An antibody Fv against a DUF4440 domain-containing protein

The starting design was an antibody Fv that sat across a largely helical face of a DUF4440 domain-containing protein from Alphaproteobacteria. All structures and binding effects described here came from computation, not measurement.

Target sequence: MDHSIEDIIRALENRRIAALVSADLAVLDSLLADDLVHVHGTGKIDDKEEYLRGVAGKYKFHAIQRGDLNIRVFGDLAIVTGRLSQTVSLQGNDRLIDVDAIVTQTWIRDKDDWKQNTCHTGAIST

Starting design: VH: QVQLVQSGAEVKKPGASVKVSCKAFGYTSDKNTVHWVRQAPGQGLEWVGWIFPKLDITNYAQKFQGRVTMTRDTSISTAYMELSRLRSDDTAVYYCARRIVTPIIQFIWGQGTMVTVSS VL: DIQMTQSPSSVSASVGDRVTIACRASESVGSFLNWYQQRPGKAPQLLIYAASTLMSGVPSRFSGSGSGTDFTLTINSLQPEDFATYYCQQYPGLTTTFGGGTKLEIK

Structure prediction before any mutation:
Amino acid sequence: MDHSIEDIIRALENRRIAALVSADLAVLDSLLADDLVHVHGTGKIDDKEEYLRGVAGKYKFHAIQRGDLNIRVFGDLAIVTGRLSQTVSLQGNDRLIDVDAIVTQTWIRDKDDWKQNTCHTGAIST
Amino acid sequence: QVQLVQSGAEVKKPGASVKVSCKAFGYTSDKNTVHWVRQAPGQGLEWVGWIFPKLDITNYAQKFQGRVTMTRDTSISTAYMELSRLRSDDTAVYYCARRIVTPIIQFIWGQGTMVTVSS
Amino acid sequence: DIQMTQSPSSVSASVGDRVTIACRASESVGSFLNWYQQRPGKAPQLLIYAASTLMSGVPSRFSGSGSGTDFTLTINSLQPEDFATYYCQQYPGLTTTFGGGTKLEIK
Repeated sequence: MDHSIEDIIRALENRRIAALVSADLAVLDSLLADDLVHVHGTGKIDDKEEYLRGVAGKYKFHAIQRGDLNIRVFGDLAIVTGRLSQTVSLQGNDRLIDVDAIVTQTWIRDKDDWKQNTCHTGAIST
Repeated sequence: QVQLVQSGAEVKKPGASVKVSCKAFGYTSDKNTVHWVRQAPGQGLEWVGWIFPKLDITNYAQKFQGRVTMTRDTSISTAYMELSRLRSDDTAVYYCARRIVTPIIQFIWGQGTMVTVSS
Repeated sequence: DIQMTQSPSSVSASVGDRVTIACRASESVGSFLNWYQQRPGKAPQLLIYAASTLMSGVPSRFSGSGSGTDFTLTINSLQPEDFATYYCQQYPGLTTTFGGGTKLEIK
């Protein structure tokens, strides 16, 4: 049971990072809960709408890689902790910004669908 | 099952504006991104822009920035594309295409709307 | 916006021939590239997405390859129904631009 759910969550996270790199808002919307809290490495906090608008017009994700994911399942809640490395640029600026972080996320099951409702980015100092 | 019906052909003079509608019949969602693509006679496909109806988020091709506006009315499952300051080289068939969110990529295309710009 | 360059712009070929169509992006698009077939007077039809994945019902004589900036559509053993115009498209993305098209005509 829990092993199968872990595989589902790992697949959803892979789909989420692919959608970020491709700026696929429809897929991102389907993966994110309406009560999303996204904490960026800068400390900026976005709700779902703010986050999607950022992907559409503020951030360009060139590459995103995840390290090994620790996935803990508690009924309808999954907690995911793991490394994230990404290369991003801001709209209108071609300067690349490399981000290295430990990210903690929660996924909530609603009926048969899992959606991410928390993502907390703990930036790693260089 | 999903079908897109676009508004009828239009003839316009240079400097005018045109607004093309694209109504969806059958199951649809305000989460279906709507793309607008045009094709001038004998020419290739040209992406104009897209709108994400749920949040009214738009992105336009750089060529059309400042002349195109994409809107929607989700209560009647309809998307709109308005192109202003028309020129003769805007003469084209304008298509809408809805991206249906499924495990496999799926687009449903409208029938196209001919817009003719002549002096 | 990302520029998509297709070559050749047209090709004449016979039934049974093998045809290769190239598409180059002005910057890396990873594997985010679609191929479409369009018959005269019809809306385009998606053949291949994610550079190499065939849509359901598309014959196995069609194949796509490439990643990054350089992509290829190959049609092995052309059939009469394959004579159409083919377009590449950067998709998905913030911009979803098309190549200029390749018209495949009967020799």

Binder residues are marked HC (heavy chain) or LC (light chain) and numbered sequentially along each chain; unmarked residues are the target's. In CDR-H2, HC W50, HC F52 and HC I57 gathered around L25, while HC L55 lay against E49 and L52. HC K54 paired with the acids D29 and D34, and HC R99 with D24. The light chain covered V21 through D24.

The first step was HC T102K, at a CDR-H3 threonine that only grazed R15. The modelled interface improved, and the variant became the parent sequence. The lysine rested on S30 and formed a salt bridge with D113, despite the nearby positive charge of K115. Its longer reach probably helped.

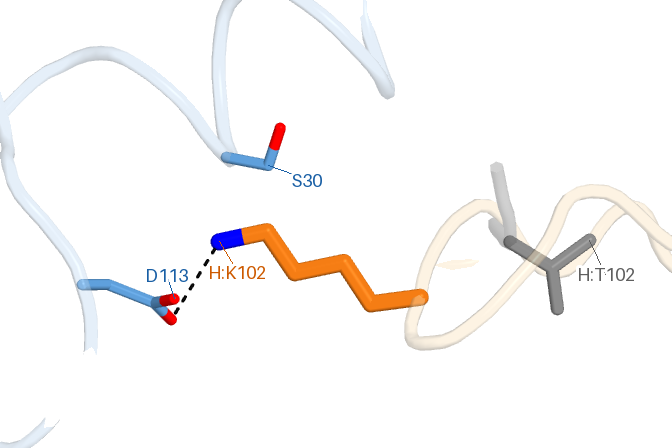
HC T102K beside S30 and D113, with the old side chain gray, the new one orange and target residues blue. In every panel, a dashed line is a polar contact in that particular model; the text counts only contacts that most of the models share.

HC K54Y replaced a lysine that leaned on D29 and paired with its charge, close to K48. The modelled interaction got weaker, so the lysine stayed. Tyrosine hardly reached D29, and two neighbors lost contact with L25 and A26. HC K31 picked up salt bridges to D29 and D34, apparently without making up the difference.

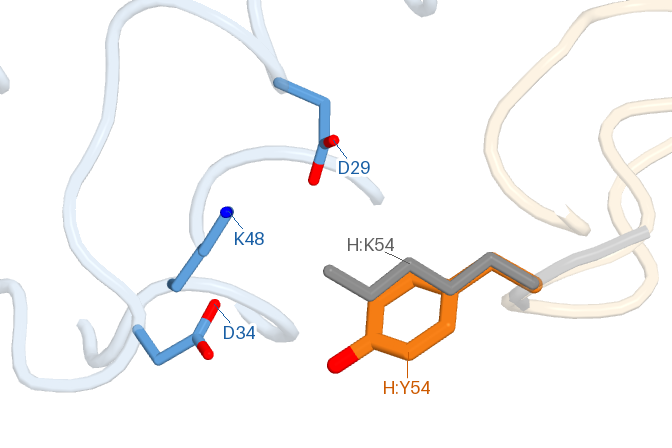
HC K54Y with D29, D34 and K48.

In CDR-L3, LC P92L changed a proline lying against S22 and D24. Predicted binding was essentially unchanged, and the parent sequence was retained. Leucine contacted V21 instead, while LC F32 gained A18 and LC Y91 gained S22, suggesting an even trade.

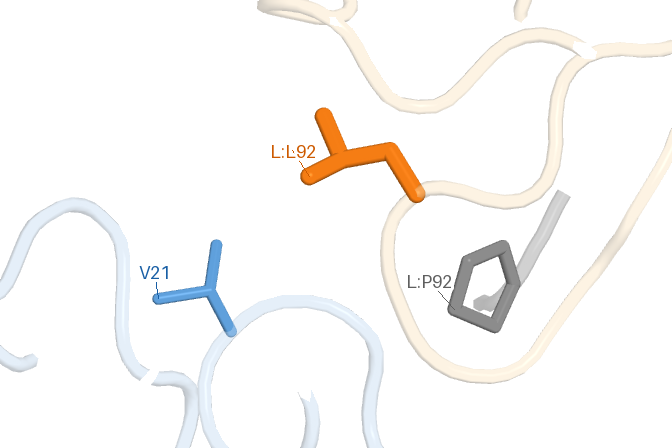
LC P92L near V21, with the old binder laid onto the new pose.

HC L55G removed the side chain of a leucine that touched E49 and L52 and made a backbone hydrogen bond to R53. It was predicted to destabilize the complex greatly and was dropped. No reliable pose emerged, but glycine would be expected both to leave L52 uncovered and to loosen CDR-H2.

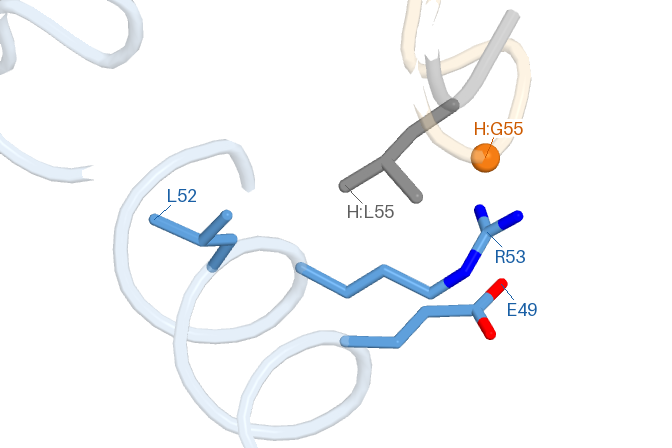
HC L55G with E49, L52 and R53.

HC K102P exchanged the lysine that reached S30 and D113. The variant was a far poorer predicted binder and was set aside. It could not be placed with confidence; proline may have distorted CDR-H3 as well as removing a long polar side chain.

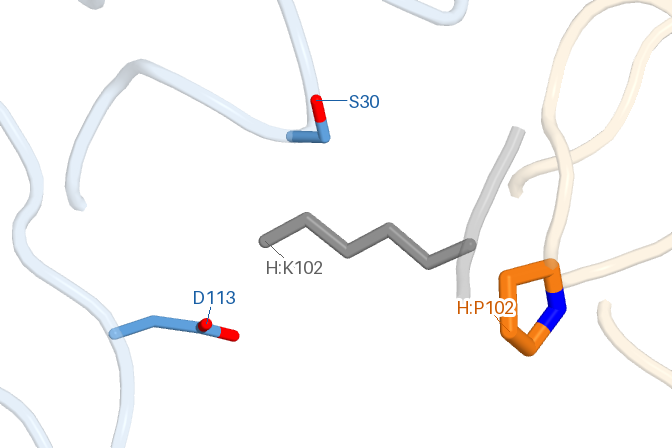
HC K102P laid onto the earlier design's pose, near S30 and D113.

In CDR-H1, HC K31P replaced a lysine whose only contact was D29. The modelled interaction got stronger, and the change entered the parent sequence. Proline lay against A26, D29 and S30, and HC L55 settled onto R53, although HC F52 lost A26. The compact ring seemed to fit this stretch of helix.

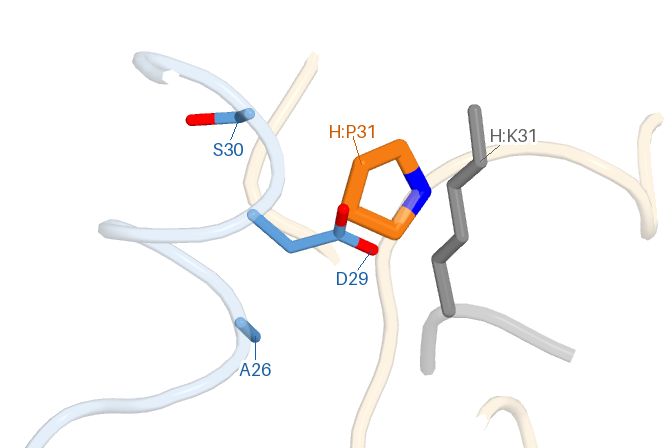
HC K31P with A26, D29 and S30.

HC F52L altered the aromatic residue spanning L25 and D29. The modelled interface deteriorated sharply, and phenylalanine was kept. Leucine merely brushed D29, while HC K54, HC L55 and HC I57 each lost some packing. The broad ring probably helped seat the whole loop.

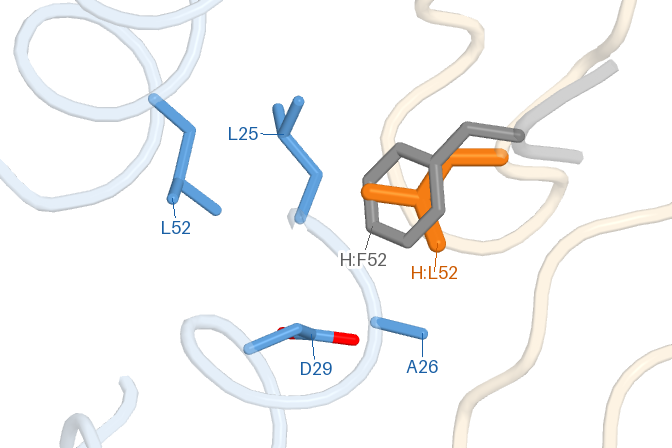
HC F52L among L25, A26, D29 and L52.

Next came HC I57H, where isoleucine touched L25, R53 and A56. This gave a much poorer predicted binder, which was not carried forward. Histidine stayed on A56 and hydrogen-bonded to its backbone but gave up L25 and R53. The polar bond was apparently no substitute for nonpolar packing.

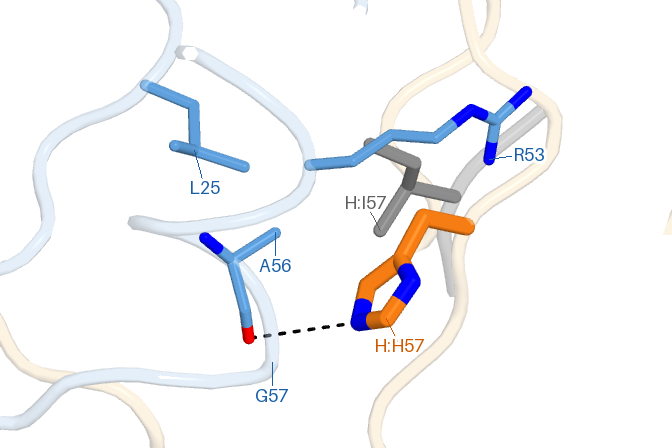
HC I57H with L25, R53, A56 and G57.

The next step combined HC I57E/K102S with LC F32S. In the parent sequence, HC I57 touched L25, R53 and A56, HC K102 paired with D113, and LC F32 rested on S22. The modelled interaction got far weaker, and none was adopted. With no dependable pose, the cause remained open, though a charge beside L25 was a plausible contributor.

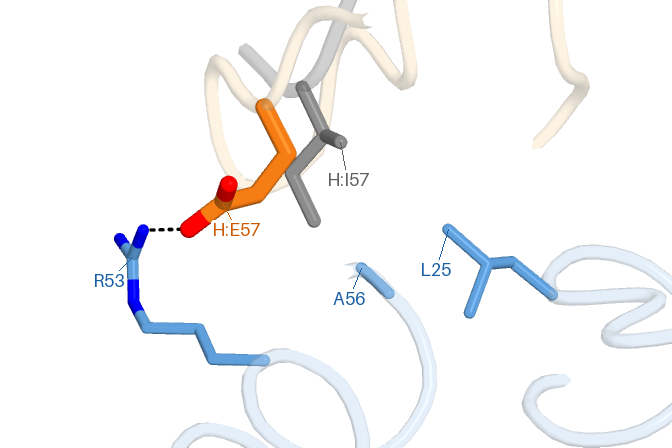
HC I57E with L25, R53 and A56.

HC N32F/L55R was tried with LC L94I. The asparagine had skimmed A26, HC L55 had covered E49, L52 and R53, and LC L94 had touched A23. The set was predicted to destabilize the complex severely and was discarded. Its binding geometry was uncertain. Arginine may have suited the leucine's site poorly, especially near K48 and R53, but its effect was not isolated.

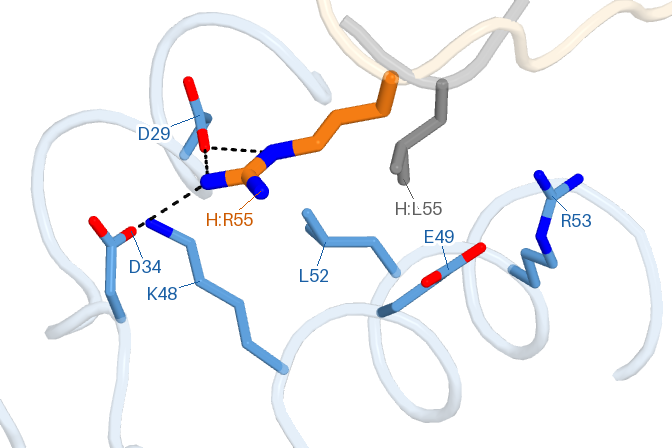
HC L55R with D29, D34, K48, E49, L52 and R53.

HC P31R/K54Y with LC P92L changed the proline on A26, D29 and S30, the lysine paired with D29, and the proline on S22 and D24. The modelled interface improved, making this the parent sequence. HC R31 formed salt bridges with D29 and D34 near K48, HC Y54 scarcely met D29, and LC L92 lay on V21. HC F52 regained A26, and HC K102 returned to S30, hydrogen-bonding to its backbone. Two of these changes had brought no gain singly. Arginine may have made HC K54 dispensable by taking over the acidic patch, but the gain could be assigned only to the combination.

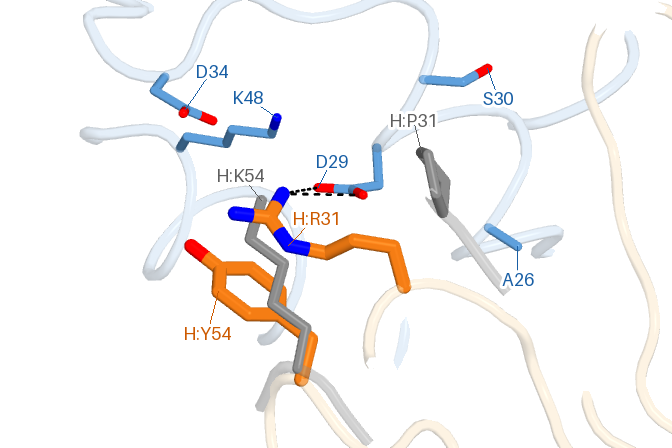
HC P31R/K54Y with A26, D29, S30, D34 and K48.

HC R31S/F52N/V101L replaced that arginine, the phenylalanine on L25, A26 and D29, and a valine that touched A26 and V27 and made a backbone hydrogen bond to R15. The modelled interface deteriorated greatly, leaving the parent sequence in place. No pose was trustworthy, though losing the salt bridges and the aromatic ring together offered a likely explanation.

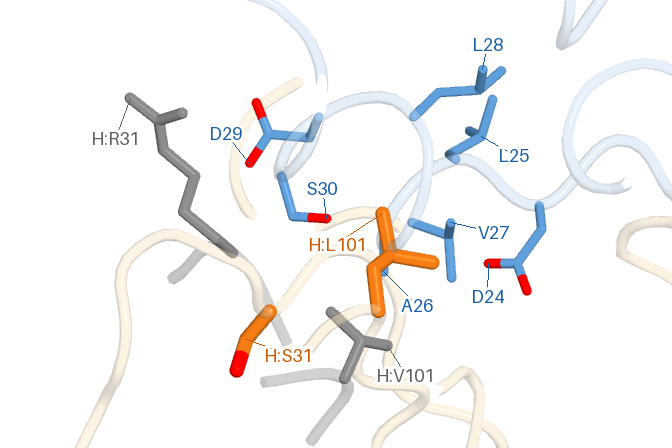
HC R31S/V101L laid onto the earlier design's pose, beside D24 through S30.

HC T33I/R99K with LC L92P changed a threonine at the edge of A26, the arginine paired with D24, and the leucine on V21. The result was a poorer predicted binder and was not kept. Isoleucine gained packing against A26 and lysine preserved the salt bridge, but proline only grazed S22 and HC L55 lost its packing with R53. Those losses may have outweighed the gain, though no single change could be blamed.

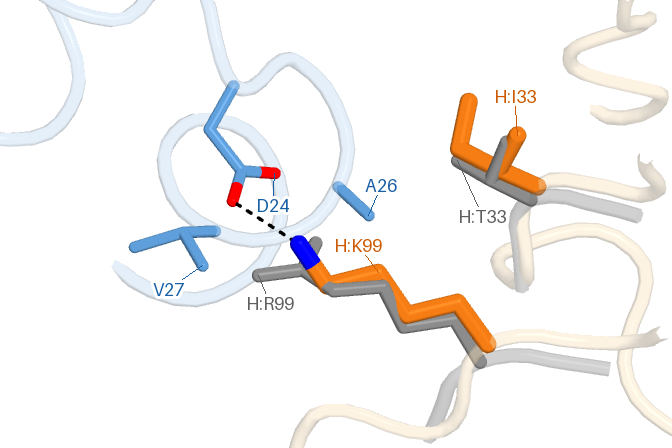
HC T33I/R99K with D24, A26 and V27.

HC K102Q replaced the lysine that engaged S30 and paired with D113 near K115. The modelled interaction held about steady, and lysine remained. Glutamine still lay against S30, without the hydrogen bond or salt bridge. Reach therefore seemed more important than charge, perhaps because repulsion from K115 offset the attraction to D113.

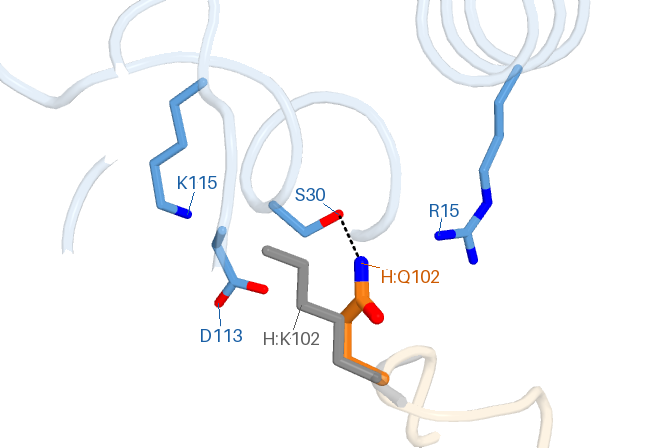
HC K102Q with R15, S30, D113 and K115.

The best design overall carried HC K31R/K54Y/T102K and LC P92L. It was a far better predicted binder than the start, with a confidently modelled interface.

Final design: VH: QVQLVQSGAEVKKPGASVKVSCKAFGYTSDRNTVHWVRQAPGQGLEWVGWIFPYLDITNYAQKFQGRVTMTRDTSISTAYMELSRLRSDDTAVYYCARRIVKPIIQFIWGQGTMVTVSS VL: DIQMTQSPSSVSASVGDRVTIACRASESVGSFLNWYQQRPGKAPQLLIYAASTLMSGVPSRFSGSGSGTDFTLTINSLQPEDFATYYCQQYLGLTTTFGGGTKLEIK

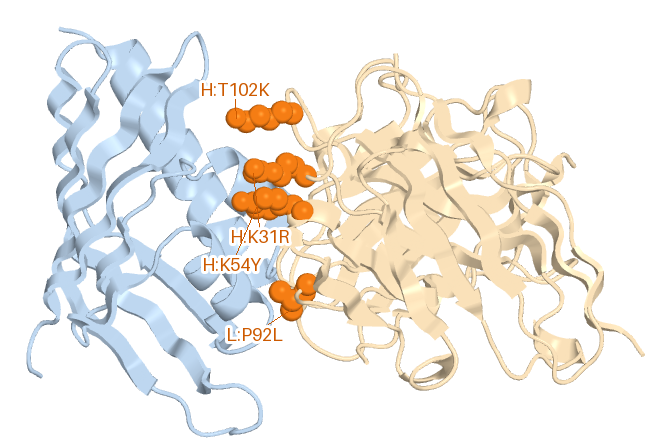
The whole final complex, with the target pale blue, the binder pale orange and side chains that differ from the start as orange spheres.

The predictions favored a nonpolar CDR-H2 core over L25, L52 and A56: an aromatic ring at HC 52, leucine at HC 55 and isoleucine at HC 57, alongside the untested HC W50. Around it, they favored a positive partner for D29 and D34, supplied by HC R31 in the best design, and a long polar side chain at HC 102 reaching S30. HC R99 remained paired with D24, while LC 92 accepted proline or leucine, possibly depending on the other changes present. The changes to avoid were smaller, polar or charged replacements in the core, and proline at HC 102.